# Tuning a minibinder against a sigma-70 region 4 protein

The target, an RNA polymerase sigma-70 region 4 domain-containing protein from Eubacteriaceae: MTKVDSNYKKTEKALYDYKFLKGYIELRKKDLAELDYQGVSATRLSLAKSDNRKISDPVGDEFESLERIKETWGKEIKIKENVISSIDYAISLLDDGERKIVEMKYKKCIRYKDIASFLGYSERQIIRINKRIIEKVGIVLFGIE

The starting 72-residue minibinder: MEKEEMKEEFEKAYEEAKELLKELKEQKSSIDEMAYLIAMAELRDLYFEGEGTIDEDEFQDAMQELEEIIEQ

The site was a largely helical surface. Target Y16, F20, Y24 and L27 offered aromatic and aliphatic side chains, bordered by charged K13, D17 and K19, with K105 and the C109–R111 loop alongside. Binder helix 2 lay along the first stretch, while helix 3 reached from Y16 to the loop.

All structures, and all judgments of whether binding rose, fell or held, were computed rather than measured.

## M34F, Q60A and Q64I

The predicted change in binding for M34F, Q60A and Q64I was a large decrease. Binder M34 had rested against target Y24, L27 and R28. Binder Q60 had hydrogen-bonded to target Y16, and both glutamines to the backbone around the target loop. Alanine and isoleucine side chains cannot make such bonds, a plausible cost, but the variant could not be placed reliably.

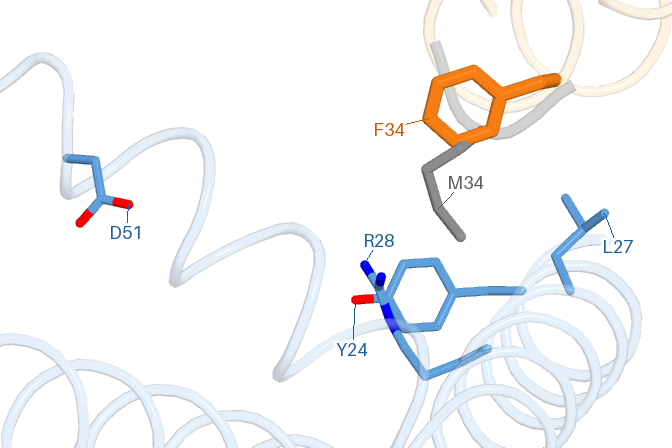
M34F near target Y24, L27 and R28, with the old side chain gray, the new one orange and target residues blue. The close-ups each come from a single predicted structure, whose polar contacts are dashed; the description keeps to bonds found in a majority of the models.

## F48R and E67R

With F48R and E67R, computed binding weakened sharply, and no trustworthy complex emerged. Binder F48 had nestled among target K9, E12, K13 and Y16, and binder E67 had paired with target K19. Both mutations put positive charge near lysines, which may have been unfavorable.

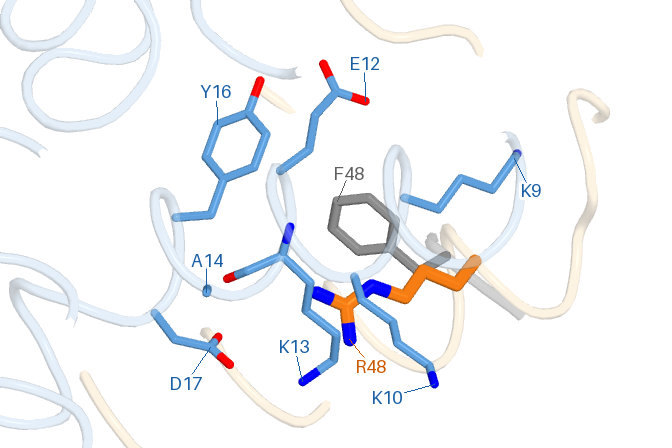
F48R, laid onto the earlier design's pose, near target K9, E12, K13 and Y16.

## E33K, L37I and Q60R

Versus the best design so far, still the start, E33K with L37I and Q60R was predicted to bind far worse. Binder E33 had touched target L27, L37 had covered target F20, G23 and Y24, and Q60 had supplied hydrogen bonds. With the new arrangement uncertain, no single mutation could be blamed.

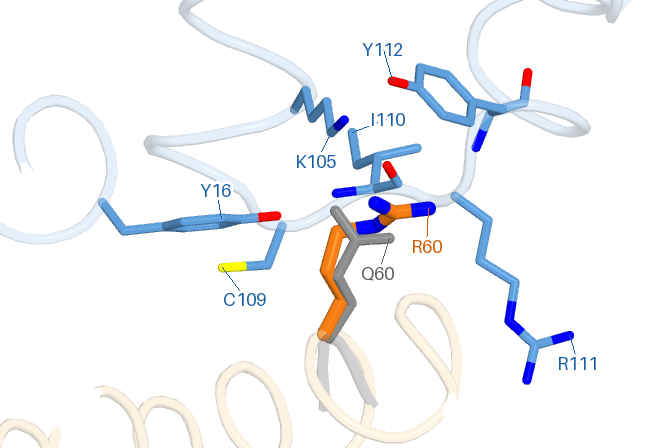
Q60R near target Y16, K105 and C109–Y112.

## F48H and D57W

In the F48H and D57W variant, the modelled association was much weaker than in the starting design. Histidine is smaller and more polar than phenylalanine, so it may have filled the space beside target Y16 poorly. Binder D57 had leaned on target R111, but the model could not settle where the tryptophan went.

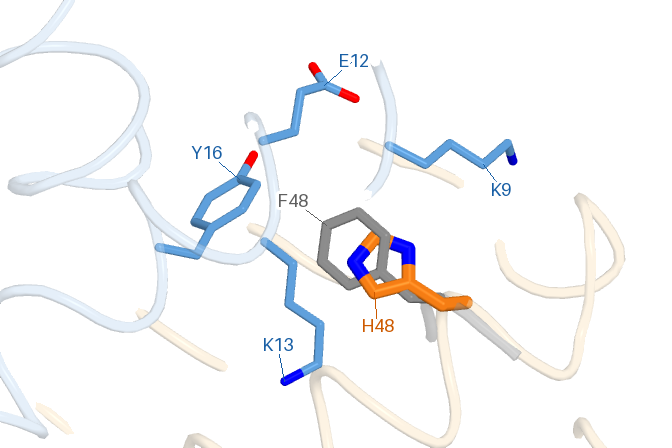
F48H, laid onto the earlier design's pose, beside target K9, E12, K13 and Y16.

## E33V and E56F

For E33V and E56F, the prediction was a steep fall in binding, without a dependable structure. Besides altering the binder's contact with target L27, the pair removed E56's hydrogen bond to target Y16 and salt bridge to target K105. Those may have mattered more than any repulsion from target E12.

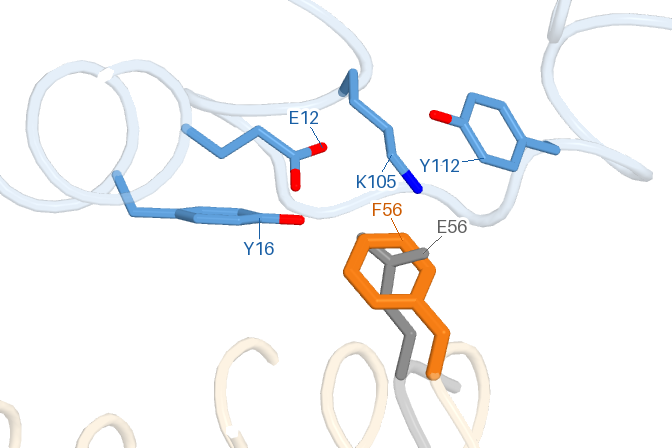
E56F near target E12, Y16, K105 and Y112.

## S30D and D57W

With S30D and D57W, predicted binding improved. Binder W57 left target R111 to lie against Y112 and I127 and hydrogen-bond to E123, uses that suit a broad ring carrying an NH group. Binder S30 had grazed target L27, whereas D30 found no lasting partner.

The binder also moved, gaining contacts with target K19 and trading others along helix 2, so the gain cannot be assigned to tryptophan alone. Still, D57W was evidently tolerable, casting suspicion on F48H in the earlier pair. Both mutations were carried forward.

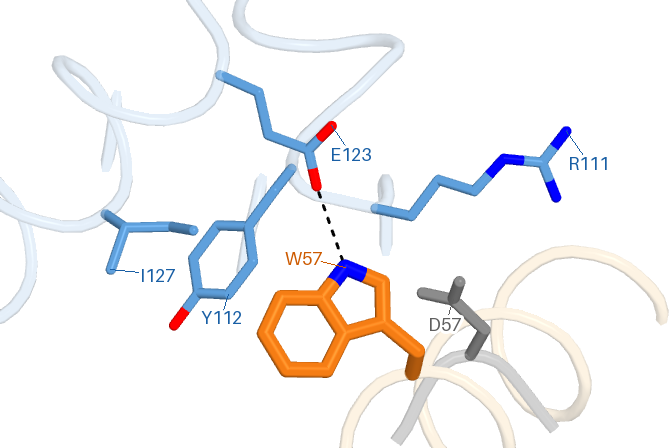
D57W with target R111, Y112, E123 and I127.

## L37I, A41L and R44N

Versus that new best design, L37I with A41L and R44N was predicted to bind better. Binder position 37 moved from target K19 and F20 to F20, G23 and Y24. Binder A41 had reached only target F20, but the longer leucine also met D17 and L21. Binder N44 exchanged arginine's salt bridge with target D17 for hydrogen bonds to D17 and the Y16 backbone.

The binder settled differently again, adding contacts with target Y24, L27 and R28 while its E56 lost Y112. Fuller coverage of the nonpolar patch probably helped. All three mutations were kept, including L37I, previously part of a losing combination.

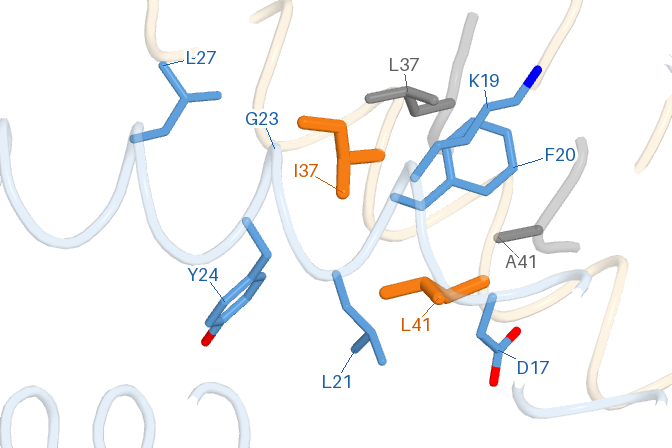
L37I and A41L beside target D17, F20, L21, G23 and Y24.

## M34I and E67Y

In the M34I and E67Y variant, the computed interaction was weaker than in the best design so far. Binder I34 retained target L27 and R28 but lost Y24, perhaps lacking methionine's reach. Binder E67 had only brushed target K19, and Y67 met K108 instead. Three binder hydrogen bonds to target Y16 also disappeared.

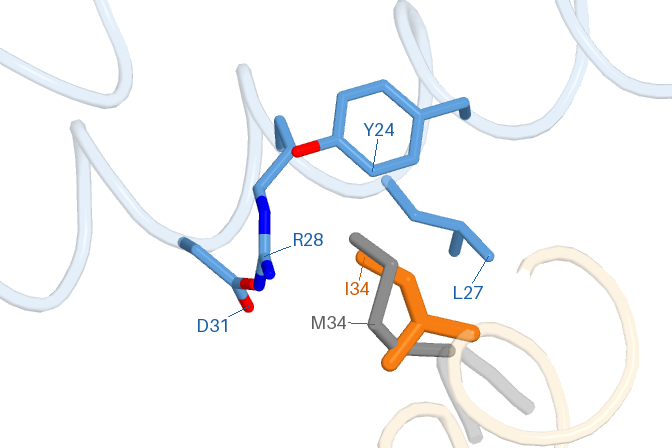
M34I near target Y24, L27, R28 and D31.

## L41K and M63P

The predicted effect of L41K and M63P was a large loss of binding. Binder K41 formed a salt bridge with target D17, but gave up F20 and L21 and approached the positive K13. Binder position 63 still touched target C109, though proline tends to disrupt helices. Either mutation could have outweighed the new charge pair.

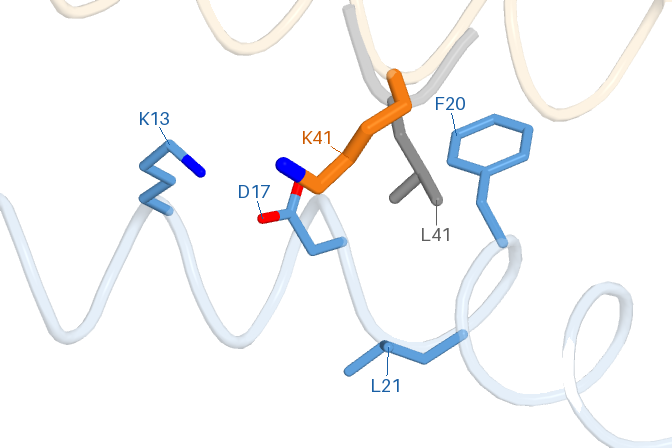
L41K among target K13, D17, F20 and L21.

## D30S and F48W

With D30S and F48W, modelled binding weakened greatly. Binder D30 had by now acquired a salt bridge with target K30, which serine replaced with a glancing touch on L27. Binder W48 kept phenylalanine's four neighbors, but binder N44 and E56 lost their hydrogen bonds to target Y16. The larger ring may have disturbed the fit.

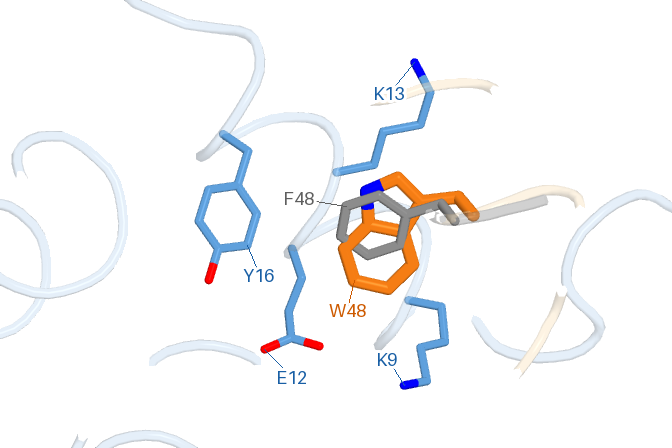
F48W against target K9, E12, K13 and Y16.

## D30S and E56L

Versus the best design so far, D30S with E56L was expected to bind worse. The salt bridge to target K30 went again. Binder L56 made no persistent contact, forfeiting glutamate's bonds to target Y16 and K105, and binder N44 and Q60 also lost their bonds to Y16. As with E56F, a nonpolar residue seemed a poor substitute here.

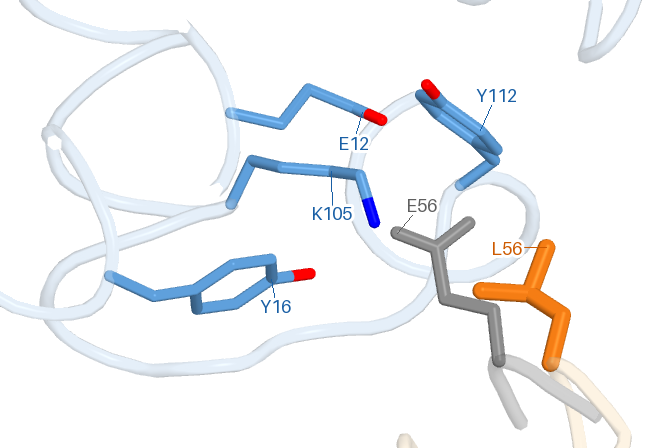
E56L near target E12, Y16, K105 and Y112.

## D45A and Q60R

In the D45A and Q60R variant, the predicted hold on the target was weaker than in the best design so far. Binder A45 escaped the negative charge of target D17 but lost the salt bridge to K13. Binder R60 gave up hydrogen bonds to target Y16 and the I110 backbone and sat near K105 and R111, where repulsion was likely.

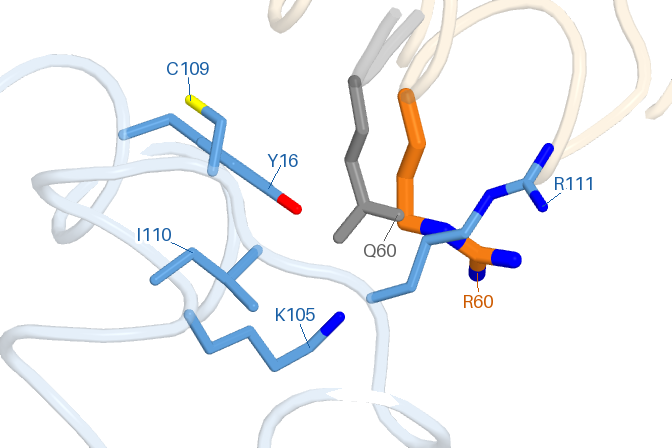
Q60R beside target Y16, K105, C109, I110 and R111.

## I38W and M40L

For I38W and M40L, computed binding was essentially unchanged. Binder position 38 still met target Y24 and position 40 still met F20, so these positions appeared to accept other hydrophobic shapes without gaining partners. Neither mutation was kept.

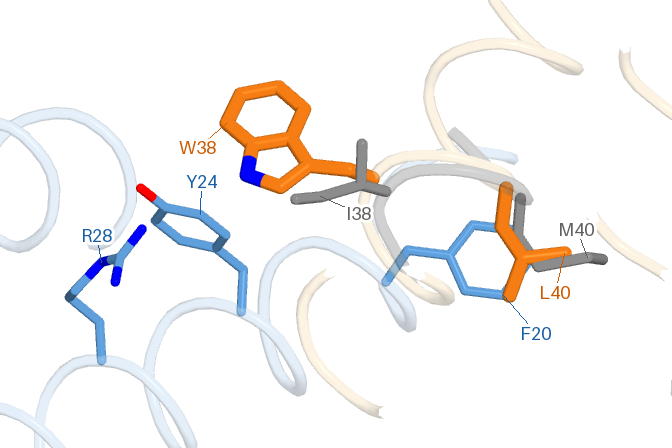
I38W and M40L near target F20, Y24 and R28.

## E19A and F59L

With E19A and F59L, predicted binding improved on the best design so far. Binder L59 kept contact with target Y16, while binder M63 gained Y16 and binder Y36 gained target F20. The smaller leucine may have let its neighbors settle closer, although some contacts went, including binder Q60's bond to the target I110 backbone.

Binder position 19, in helix 1, had no regular target partner before or after, so contacts do not explain any contribution from alanine. Both mutations were carried forward.

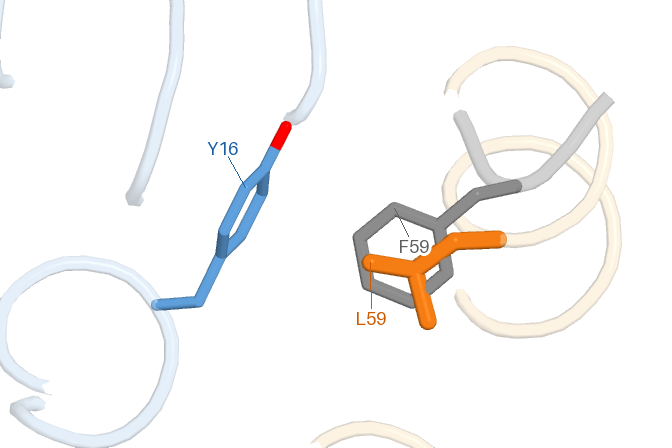
F59L beside target Y16.

## Y14L, Q60R and E67Y

Versus the updated best design, Y14L with Q60R and E67Y was predicted to bind far worse. Binder R60 stayed against target C109 but lost the hydrogen bond to Y16, and binder Q64 lost its bond to the C109 backbone. Binder Y67 surrendered a faint contact with target K19. Binder position 14 lay outside the interface, so any effect there was presumably indirect.

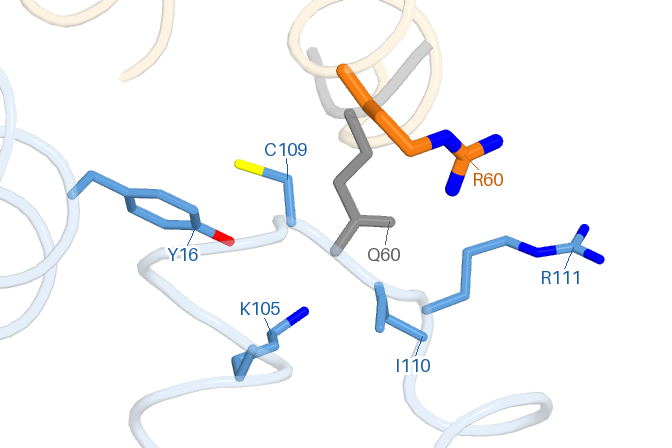
Q60R near target Y16, K105 and the C109–R111 loop.

## N44I, F48Q and L59V

In the N44I, F48Q and L59V variant, modelled binding was much weaker than in the best design so far. All three original binder residues had engaged target Y16. The binder changed position and none of the replacements held a contact, suggesting that too much support around that tyrosine had gone at once.

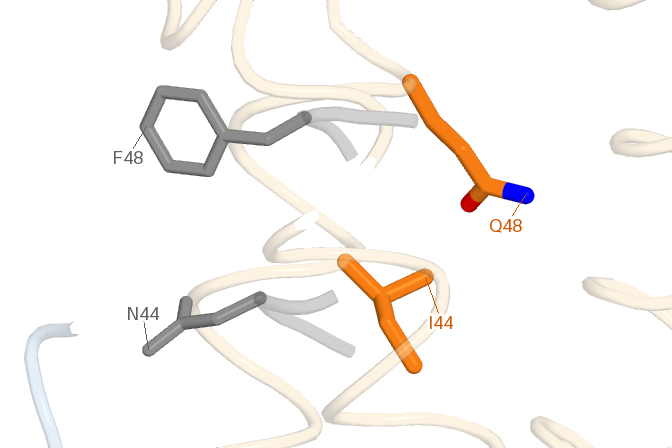
F48Q and N44I, with the old binder laid onto the new pose and no target residue close enough to draw.

## The best design

The best design overall carried E19A, S30D, L37I, A41L, R44N, D57W and F59L: MEKEEMKEEFEKAYEEAKALLKELKEQKSDIDEMAYIIAMLELNDLYFEGEGTIDEWELQDAMQELEEIIEQ

It was predicted to bind far better than the start, with a confidently modelled interface.

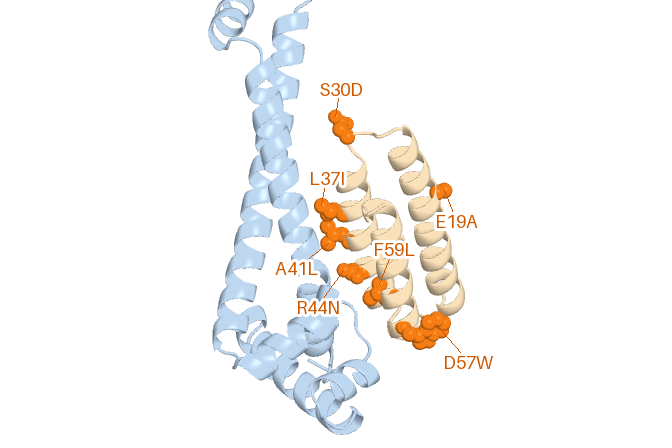
The whole final complex, with the target pale blue, the binder pale orange and side chains that differ from the start as orange spheres.

## What this target wants

The predictions favor hydrophobic coverage of target F20, L21, Y24 and L27, supplied by binder M34, Y36, I37, M40 and L41. Around target Y16, they favor binder F48, L59 and M63 for packing, with N44, E56 and Q60 for hydrogen bonds. Acidic binder residues at 45 and 56 pair with target K13 and K105, and binder Q64 holds the target C109 backbone. Binder D30 and W57 arrived with a predicted gain, though neither was among the final contacts.

Because mutations came in groups, individual preferences remain inferences. Every variant replacing binder F48, Q60, E56 or M34 was predicted to bind worse, as were those reverting D30. The predictions also discourage lysine at 41, proline at 63, arginine or tyrosine at 67, and combinations that strip hydrogen bonds from target Y16.